# Pairing a minibinder with a strand of a PIN-like protein

An exposed strand offers backbone hydrogen bonds to any partner that can line up beside it, but that partner's side chains must also suit the surroundings. On the DUF5615 family PIN-like protein from uncultured Jannaschia sp., those surroundings mix charged groups, small hydrophobic residues and tryptophan rings. All structures and binding outcomes here came from computation, and nothing was measured.

Target sequence: MKLLFDQNLGHRLPLRLADLFPGSTQVRLIDLDRAPDTDIWENAAQEGFAIATRDVDLAEIATLRGAPPLVVWLRGGNSSTAAVEAALRARYVDIVAAEESGAACVEVWW

Starting 69-residue minibinder: QPLLLDVSDELEPGAVYAIIYDANGNIIGIYPTLPQPEPGETEEEQRRRLRRRFRRFLRRLRRRLRRRQ

In silico complex, binder last:
Amino acid sequence: MKLLFDQNLGHRLPLRLADLFPGSTQVRLIDLDRAPDTDIWENAAQEGFAIATRDVDLAEIATLRGAPPLVVWLRGGNSSTAAVEAALRARYVDIVAAEESGAACVEVWW
Amino acid sequence: QPLLLDVSDELEPGAVYAIIYDANGNIIGIYPTLPQPEPGETEEEQRRRLRRRFRRFLRRLRRRLRRRQ
Repeated sequence: MKLLFDQNLGHRLPLRLADLFPGSTQVRLIDLDRAPDTDIWENAAQEGFAIATRDVDLAEIATLRGAPPLVVWLRGGNSSTAAVEAALRARYVDIVAAEESGAACVEVWW
Repeated sequence: QPLLLDVSDELEPGAVYAIIYDANGNIIGIYPTLPQPEPGETEEEQRRRLRRRFRRFLRRLRRRLRRRQ
């Protein structure tokens, strides 16, 4: 499974997580950093990404439209690149299982 | 953050939790599975108790988000 990280998450996350989430990228790297949430959603569905975001609006779209794409909604107080990486690693098995089951959203908090 | 404070009082400090939602916003999983049940509480009763707390949080969130649309 590959992740599309929103612009508010560290641009190094795709590389740091390439062992678990190969082929991941960030919205700035594909020129979507100023795109509306619906365009990000549609691109992720079209290109086979799950979306990793801190944005409640993308989580809302997930619970209204359903998967694909899965939205991984990150709710940690510590939003450093290291903390986000650690949170995604800690719940990796559960996130993958959620995508395979056709879940709409995974809310991750720490 | 009143809702998160209520949850954090019963959940392991510093742990990473995942809450899994279906397309209708229903909670279909909570991970990791929580510590031992309360005395006399089955695992299913514990999951139901915690899902009720998260469901209330989600209803408040969904109501707020609908008003923005």

The binder began with its first strand paired to the target's Ala104 to Trp109 stretch. Every replacement below was made in the binder, on the best design so far.

## The two strands and the helix

Trial 1 changed Val16 to Met, where valine had packed against the target's Ala87, Ala90 and Arg91. Computed binding went down sharply, and the complex could not be modelled reliably. Methionine may be too long for a spot so close to the target helix.

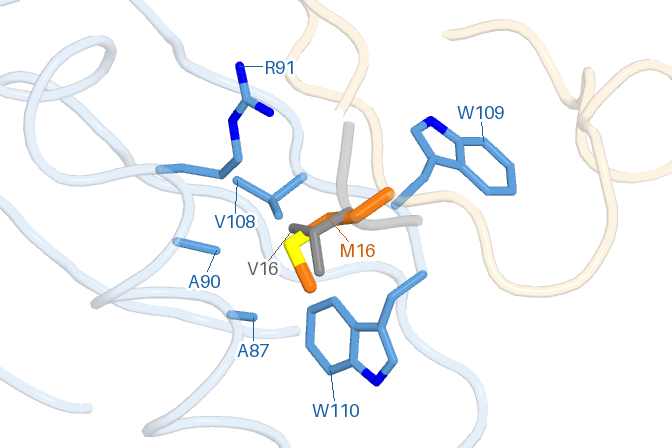
Val16 to Met near the target's Ala87, Ala90 and Arg91, with the old side chain gray, the new one orange and target residues blue. Only one of the repeated predictions is pictured each time, with dashes for its possible hydrogen bonds; some don't hold up in repeat predictions, and the text doesn't count them.

In trial 2, the replacement was Tyr31 to Thr, removing a ring that lay against the target's Asp94. Predicted binding was reduced. The binder's placement became uncertain, leaving no contacts to explain why.

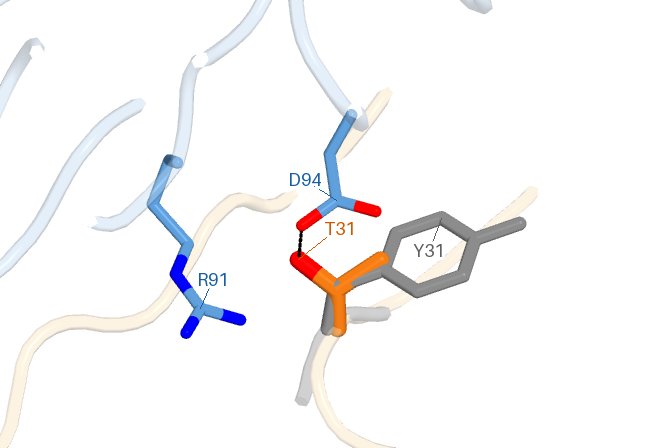
Tyr31 to Thr beside the target's Arg91 and Asp94.

Trial 3 combined Leu11 to Phe, Ile19 to Thr and Pro32 to Val. The old residues touched the target's Trp109, Glu107 and Arg91, respectively. The variant badly underperformed in silico, with no dependable pose and no way to single out a cause.

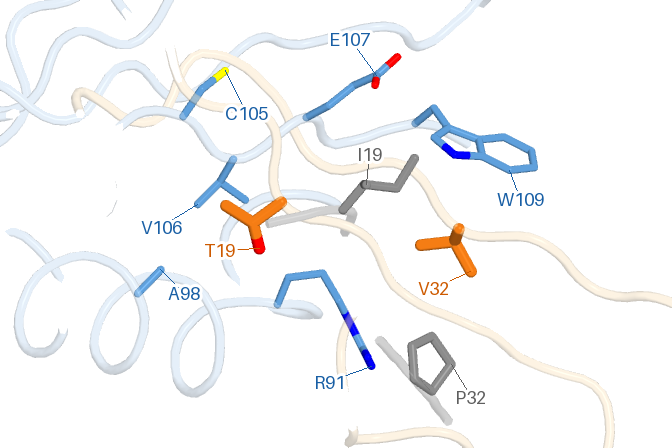
Pro32 to Val and Ile19 to Thr, overlaid on the earlier pose near the target's Arg91 and Glu107.

Trial 4 made Phe57 to Leu in the binder's helix, where the ring had grazed the target's Arg75 and Glu107. Predicted binding was essentially unchanged, and the replacement was not kept. Leucine made no lasting target contact, suggesting the ring had contributed little.

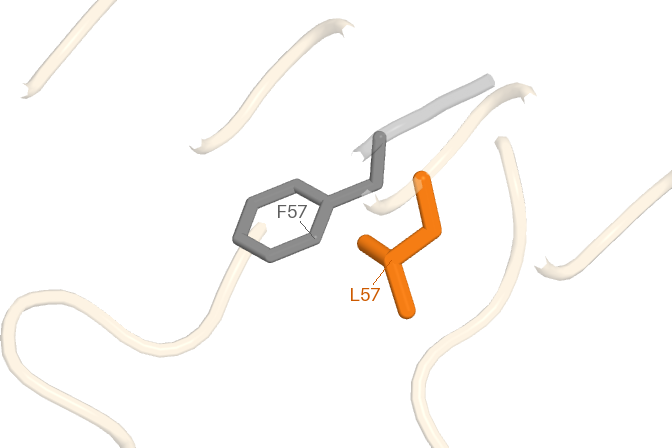
Phe57 to Leu, with the old binder overlaid on the new pose and no target residue close enough to draw.

Pro32 to Met, in trial 5, altered a second-strand residue that rested on the target's Arg91. Computed binding went up, making this the best design so far. Methionine only brushed Arg91, but the binder's Leu3 gained packing on the target's Glu60 and Trp73 and a backbone hydrogen bond to Arg75. Removing proline's backbone constraint may have let the binder settle differently.

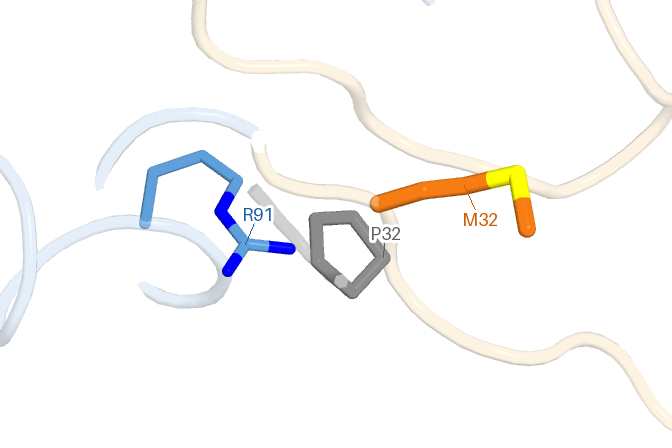
Pro32 to Met next to the target's Arg91.

## The paired strand and its neighbours

Trial 6 tested Ile20 to Trp at a position packed against the target's Ala98 and Val106. This was expected to reduce affinity greatly, and no convincing complex emerged. The indole ring probably did not fit between the target's helix and strand.

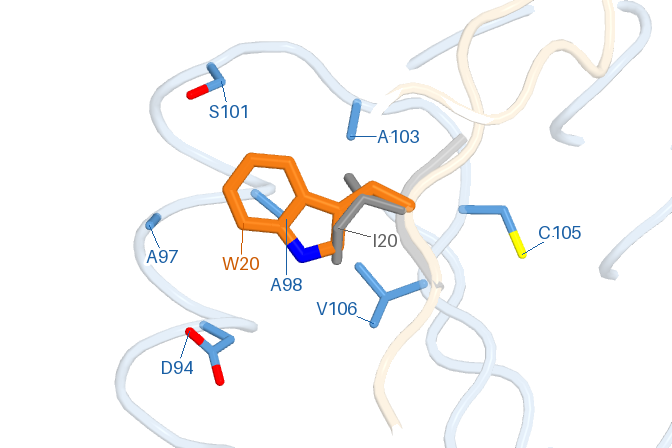
Ile20 to Trp near the target's Ala98 and Val106.

Trial 7 brought together Leu4 to Asp, Ile20 to Tyr and Asp22 to Asn. Leu4 had packed on the target's Val56 and Ile20 on Ala98 and Val106, while Asp22 skimmed Ala104. Predicted binding fell steeply, and the pose was unresolved. Another large ring at position 20 or a charge against Val56 could each have been responsible.

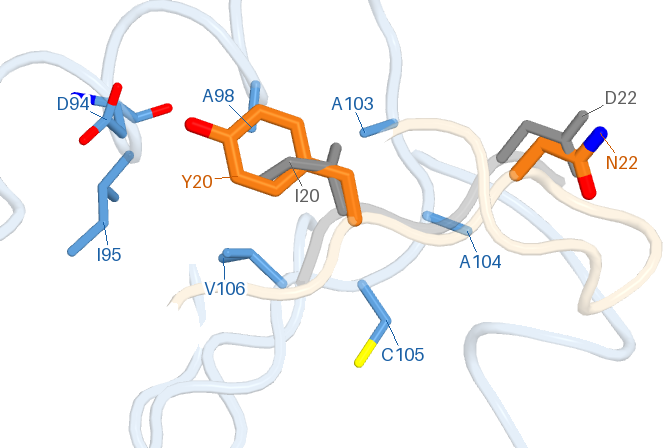
Ile20 to Tyr and Asp22 to Asn near the target's Ala98, Ala104 and Val106.

With Tyr31 to Ser, trial 8 again removed the ring from the target's Asp94. Computed binding held about level, so tyrosine stayed. Serine hydrogen-bonded to the target's Arg91 and Asp94, perhaps offsetting the lost packing. Threonine also has a hydroxyl, so its poorer showing may reflect its branching or the earlier design's Pro32.

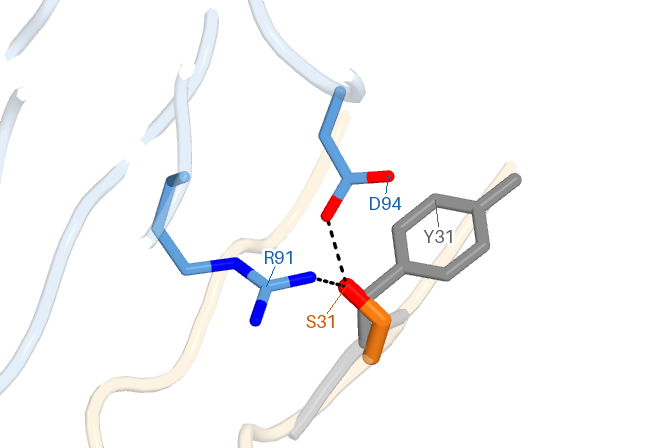
Tyr31 to Ser with the target's Arg91 and Asp94.

Trial 9 made Leu3 to Ala, Ile19 to Tyr and Tyr21 to Leu. Leu3 had packed on the target's Val56, Glu60 and Trp73. Ile19 and Tyr21 belonged to the strand pairing, and Tyr21 also packed on the target's Cys105 and Glu107 and hydrogen-bonded to the latter. Predicted binding was greatly reduced, with no trustworthy placement. Disturbing the loop and strand contacts together was plausibly too much.

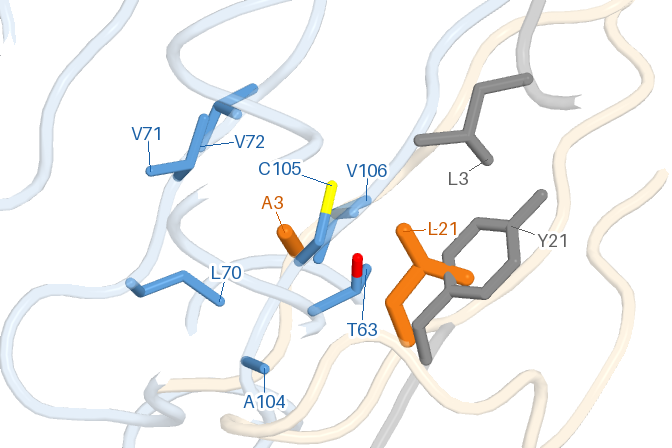
Tyr21 to Leu and Leu3 to Ala, overlaid on the earlier pose near the target's Thr63, Ala104 and Cys105.

## Around the target's Trp109 and Arg91

Trial 10 joined Leu11 to Ile, Tyr31 to Ser and Glu38 to Leu. Leu11 had lain against the target's Trp109 and Trp110, and Tyr31 against Asp94, while Glu38 had no regular partner. The variant outperformed the best design so far in silico, and all three replacements were carried forward. Ile11 kept both tryptophans, Ser31 hydrogen-bonded to the target's Arg91, and Leu38 stayed clear. Since serine alone had been neutral, the gain probably involved the other changes.

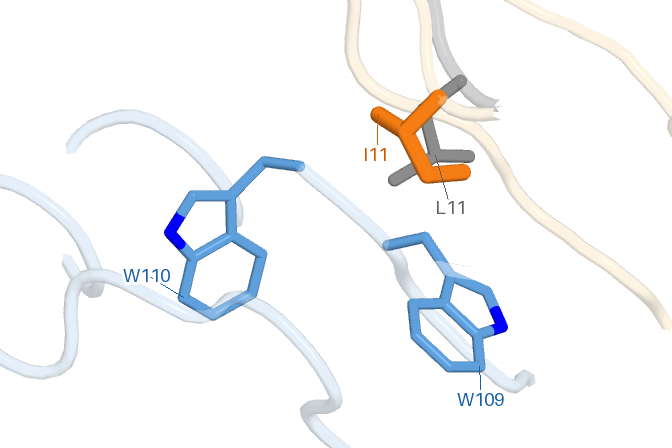
Leu11 to Ile against the target's Trp109 and Trp110.

Next, trial 11 made Val7 to Leu, Ile30 to Val and Thr33 to Ser. Val7 had packed on the target's Trp109 and Thr33 on Arg91, with Ile30 off the interface. Predicted binding was improved, and the set was kept. Leu7 still met Trp109, Val30 remained uninvolved, and Ser33 lightly touched Arg91. Leucine may cover the indole better, though it was not tested alone.

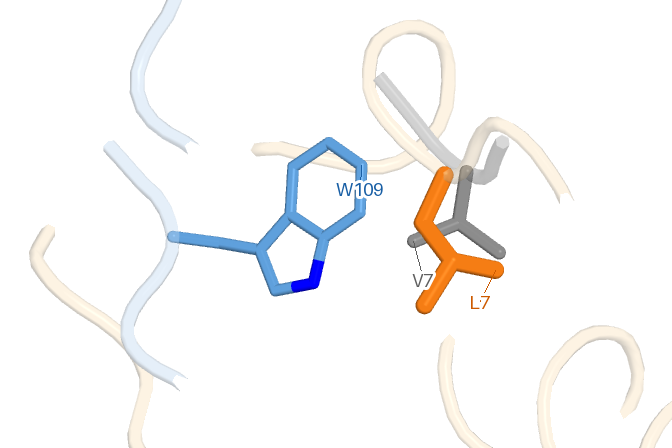
Val7 to Leu beside the target's Trp109.

Trial 12 paired Ala23 to Lys with Ser33 to Trp. Ala23 had grazed the target around Thr63, Gly66 and Ala104, and Ser33 had grazed Arg91. Computed binding went down. Lysine made only glancing contacts, while tryptophan packed on the target's Ala90 and Arg91, and the binder's Ser31 lost a hydrogen bond to the target's Asp94. The added bulk may have disturbed this polar patch.

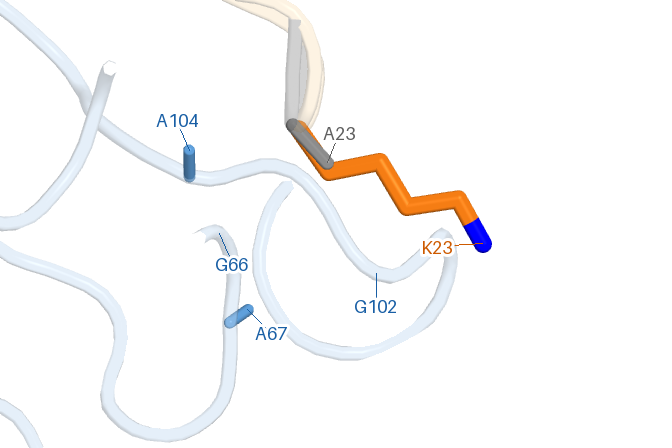
Ala23 to Lys near the target's Gly66, Ala67, Gly102 and Ala104.

Ile19 to Ala, in trial 13, shortened a residue that met the target's Glu107 through both backbone and side chain. Predicted binding hardly moved, and isoleucine was retained. Alanine preserved the backbone hydrogen bonding and packed on the target's Trp109, as did the binder's Tyr17. The backbone seems to do much of the work at position 19.

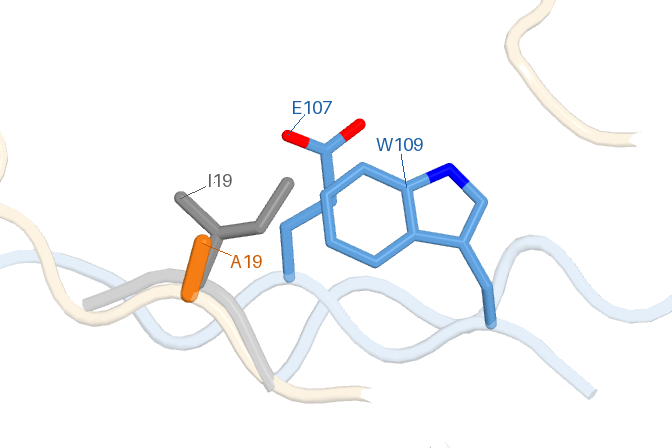
Ile19 to Ala with the target's Glu107 and Trp109.

Trial 14 introduced Ser8 to Arg, Ala18 to Pro and Ile19 to Phe. Ser8 had brushed the target's Trp109, Ala18 had packed on Arg91, and Ile19 had paired with Glu107. The combination was expected to reduce affinity severely and gave no credible complex. Proline lacks a backbone NH and tends to distort strands, making it one likely cause.

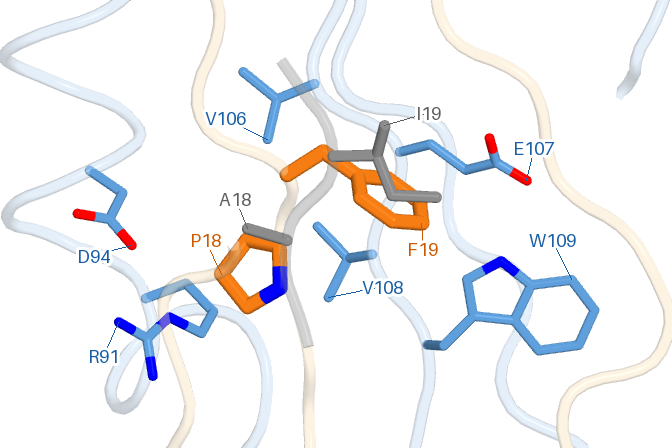
Ile19 to Phe and Ala18 to Pro, overlaid on the earlier pose near the target's Arg91, Glu107 and Trp109.

In trial 15 came Leu7 to Arg, Ile19 to Leu and Ile20 to Thr, at residues packed on the target's Trp109, Glu107 and Val106, respectively. Computed binding dropped a long way. Arg7 left Trp109, Leu19 kept only its backbone pairing, and Thr20 sat against the target's Ala98 and Val106. Putting polar groups at two hydrophobic contacts was probably costly.

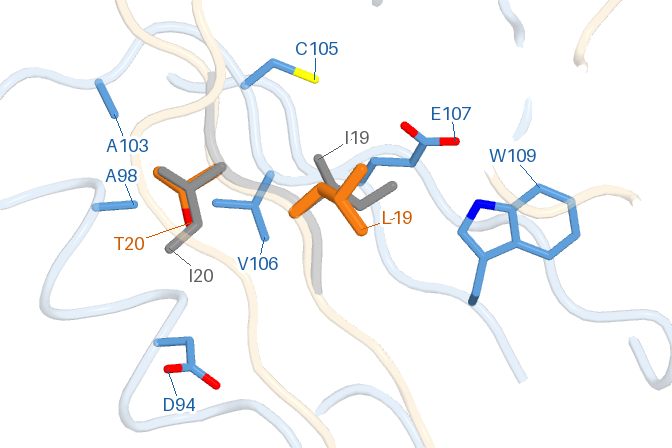
Ile20 to Thr and Ile19 to Leu near the target's Ala98, Val106 and Glu107.

## The N-terminal loop and the strand ends

Trial 16 made Leu4 to Phe and Pro35 to Leu. Leu4 had packed on the target's Val56, while Pro35 had no consistent contact. The pair was expected to enhance affinity and was adopted. Phe4 spread across the target's Ala59, Glu60, Thr63 and Trp73, the binder's Leu5 gained a backbone hydrogen bond to the target's Arg75, and Leu35 just reached Ala90. The ring's broader coverage is the likeliest explanation, although it was not isolated.

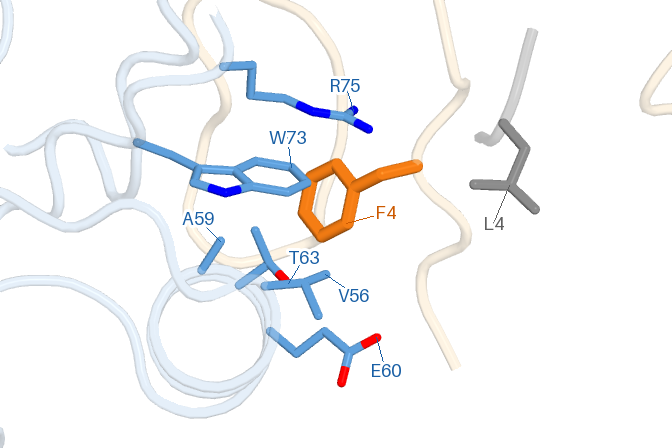
Leu4 to Phe near the target's Ala59, Glu60, Thr63 and Trp73, with the old binder overlaid on the new pose.

Trial 17 changed Asp6 to Leu, Asp22 to His and Ile28 to Val. All had been marginal: Asp6 near the target's Arg75 and Trp109, Asp22 near Thr63 and Ala104, and Ile28 near Ala103. The variant underperformed by a wide margin in silico. Leu6 and His22 remained peripheral, Val28 lost touch, and the binder's Ile11 slipped off the target's Trp110. These small shifts do not readily explain the drop.

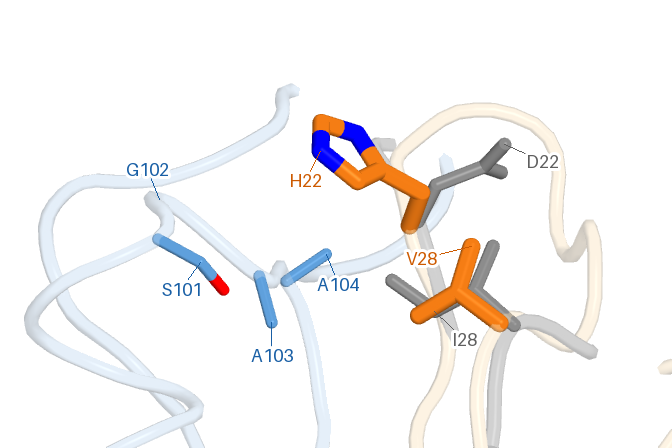
Asp22 to His and Ile28 to Val near the target's Gly102, Ala103 and Ala104.

Trial 18 combined Leu5 to His with Ser31 to Lys. Leu5's backbone had hydrogen-bonded to the target's Arg75, and Ser31 to Arg91 and Asp94. Predicted binding was sharply reduced. His5 kept the backbone bond, but Lys31 merely packed on Asp94, and the binder's Phe4 lost the target's Thr63. Trading serine's hydrogen bonds for a positive charge near Arg91 may have contributed.

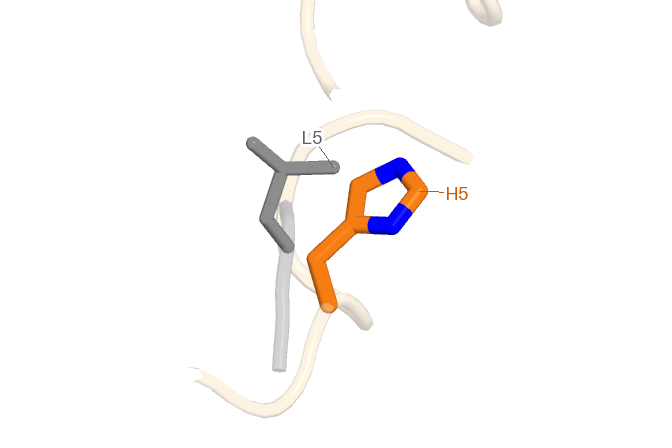
Leu5 to His, with no target residue close enough to draw.

Trial 19 made Tyr17 to Phe, Ile20 to Val and Ala23 to Ser. Tyr17 had paired with and packed on the target's Trp109, Ile20 had packed on Val106, and Ala23 had skirted the region around Thr63 and Ala104. Computed binding went down steeply. Phe17 and Val20 preserved their contacts, and Ser23 added a hydrogen bond to the backbone of the target's Ala67, so the contacts leave the loss unexplained.

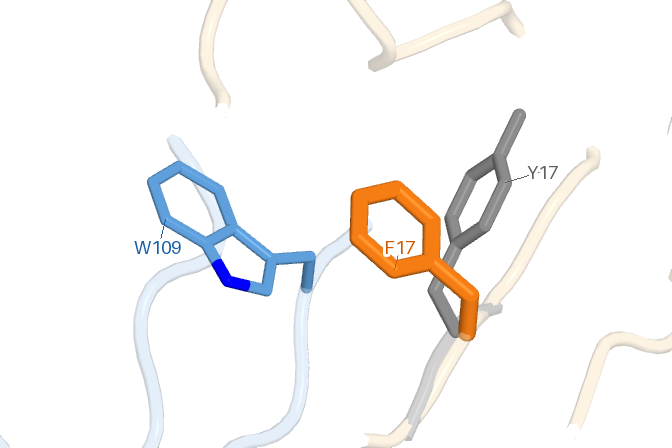
Tyr17 to Phe beside the target's Trp109.

## The whole interface

The best design overall came from trial 16 and included the replacements from trials 5, 10 and 11. It far outperformed the start in silico, with a confidently modelled interface.

Final sequence: QPLFLDLSDEIEPGAVYAIIYDANGNIIGVSMSLLQPLPGETEEEQRRRLRRRFRRFLRRLRRRLRRRQ

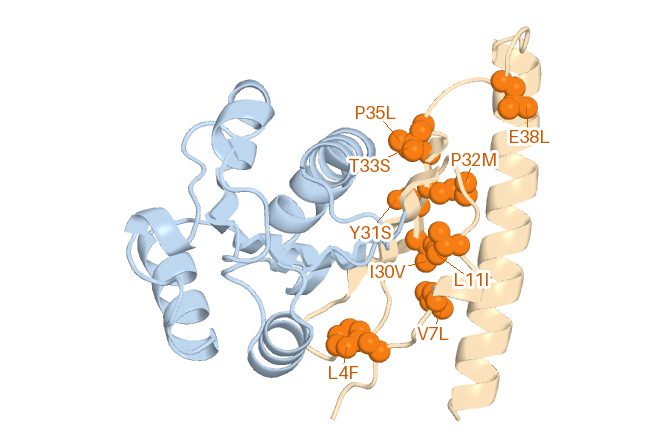
The final complex, with the target pale blue, the binder pale orange and side chains that differ from the start as orange spheres.

The predictions favor a binder whose Tyr17, Ile19 and Tyr21 pair through their backbones with the target's Trp109, Glu107, Cys105 and Ala104. Position 19 also tolerated alanine. Alongside, they favor compact hydrophobic residues: Val16 and Ala18 against the target helix bearing Arg91, and Ile20 against the target's Val106.

In the binder's loop, the favored arrangement was an aromatic ring at position 4 against the target's Trp73 and nearby helix, with aliphatic residues at 7 and 11 over the target's Trp109. Small hydroxyl-bearing serines at binder positions 31 and 33 suited the target's Arg91 and Asp94.

The predictions argue most directly against methionine at binder position 16 and tryptophan at 20. With less certainty, because these came in combinations, they also disfavor proline in the paired strand, charges at 4 and 7, lysine at 31 and a large ring at 33.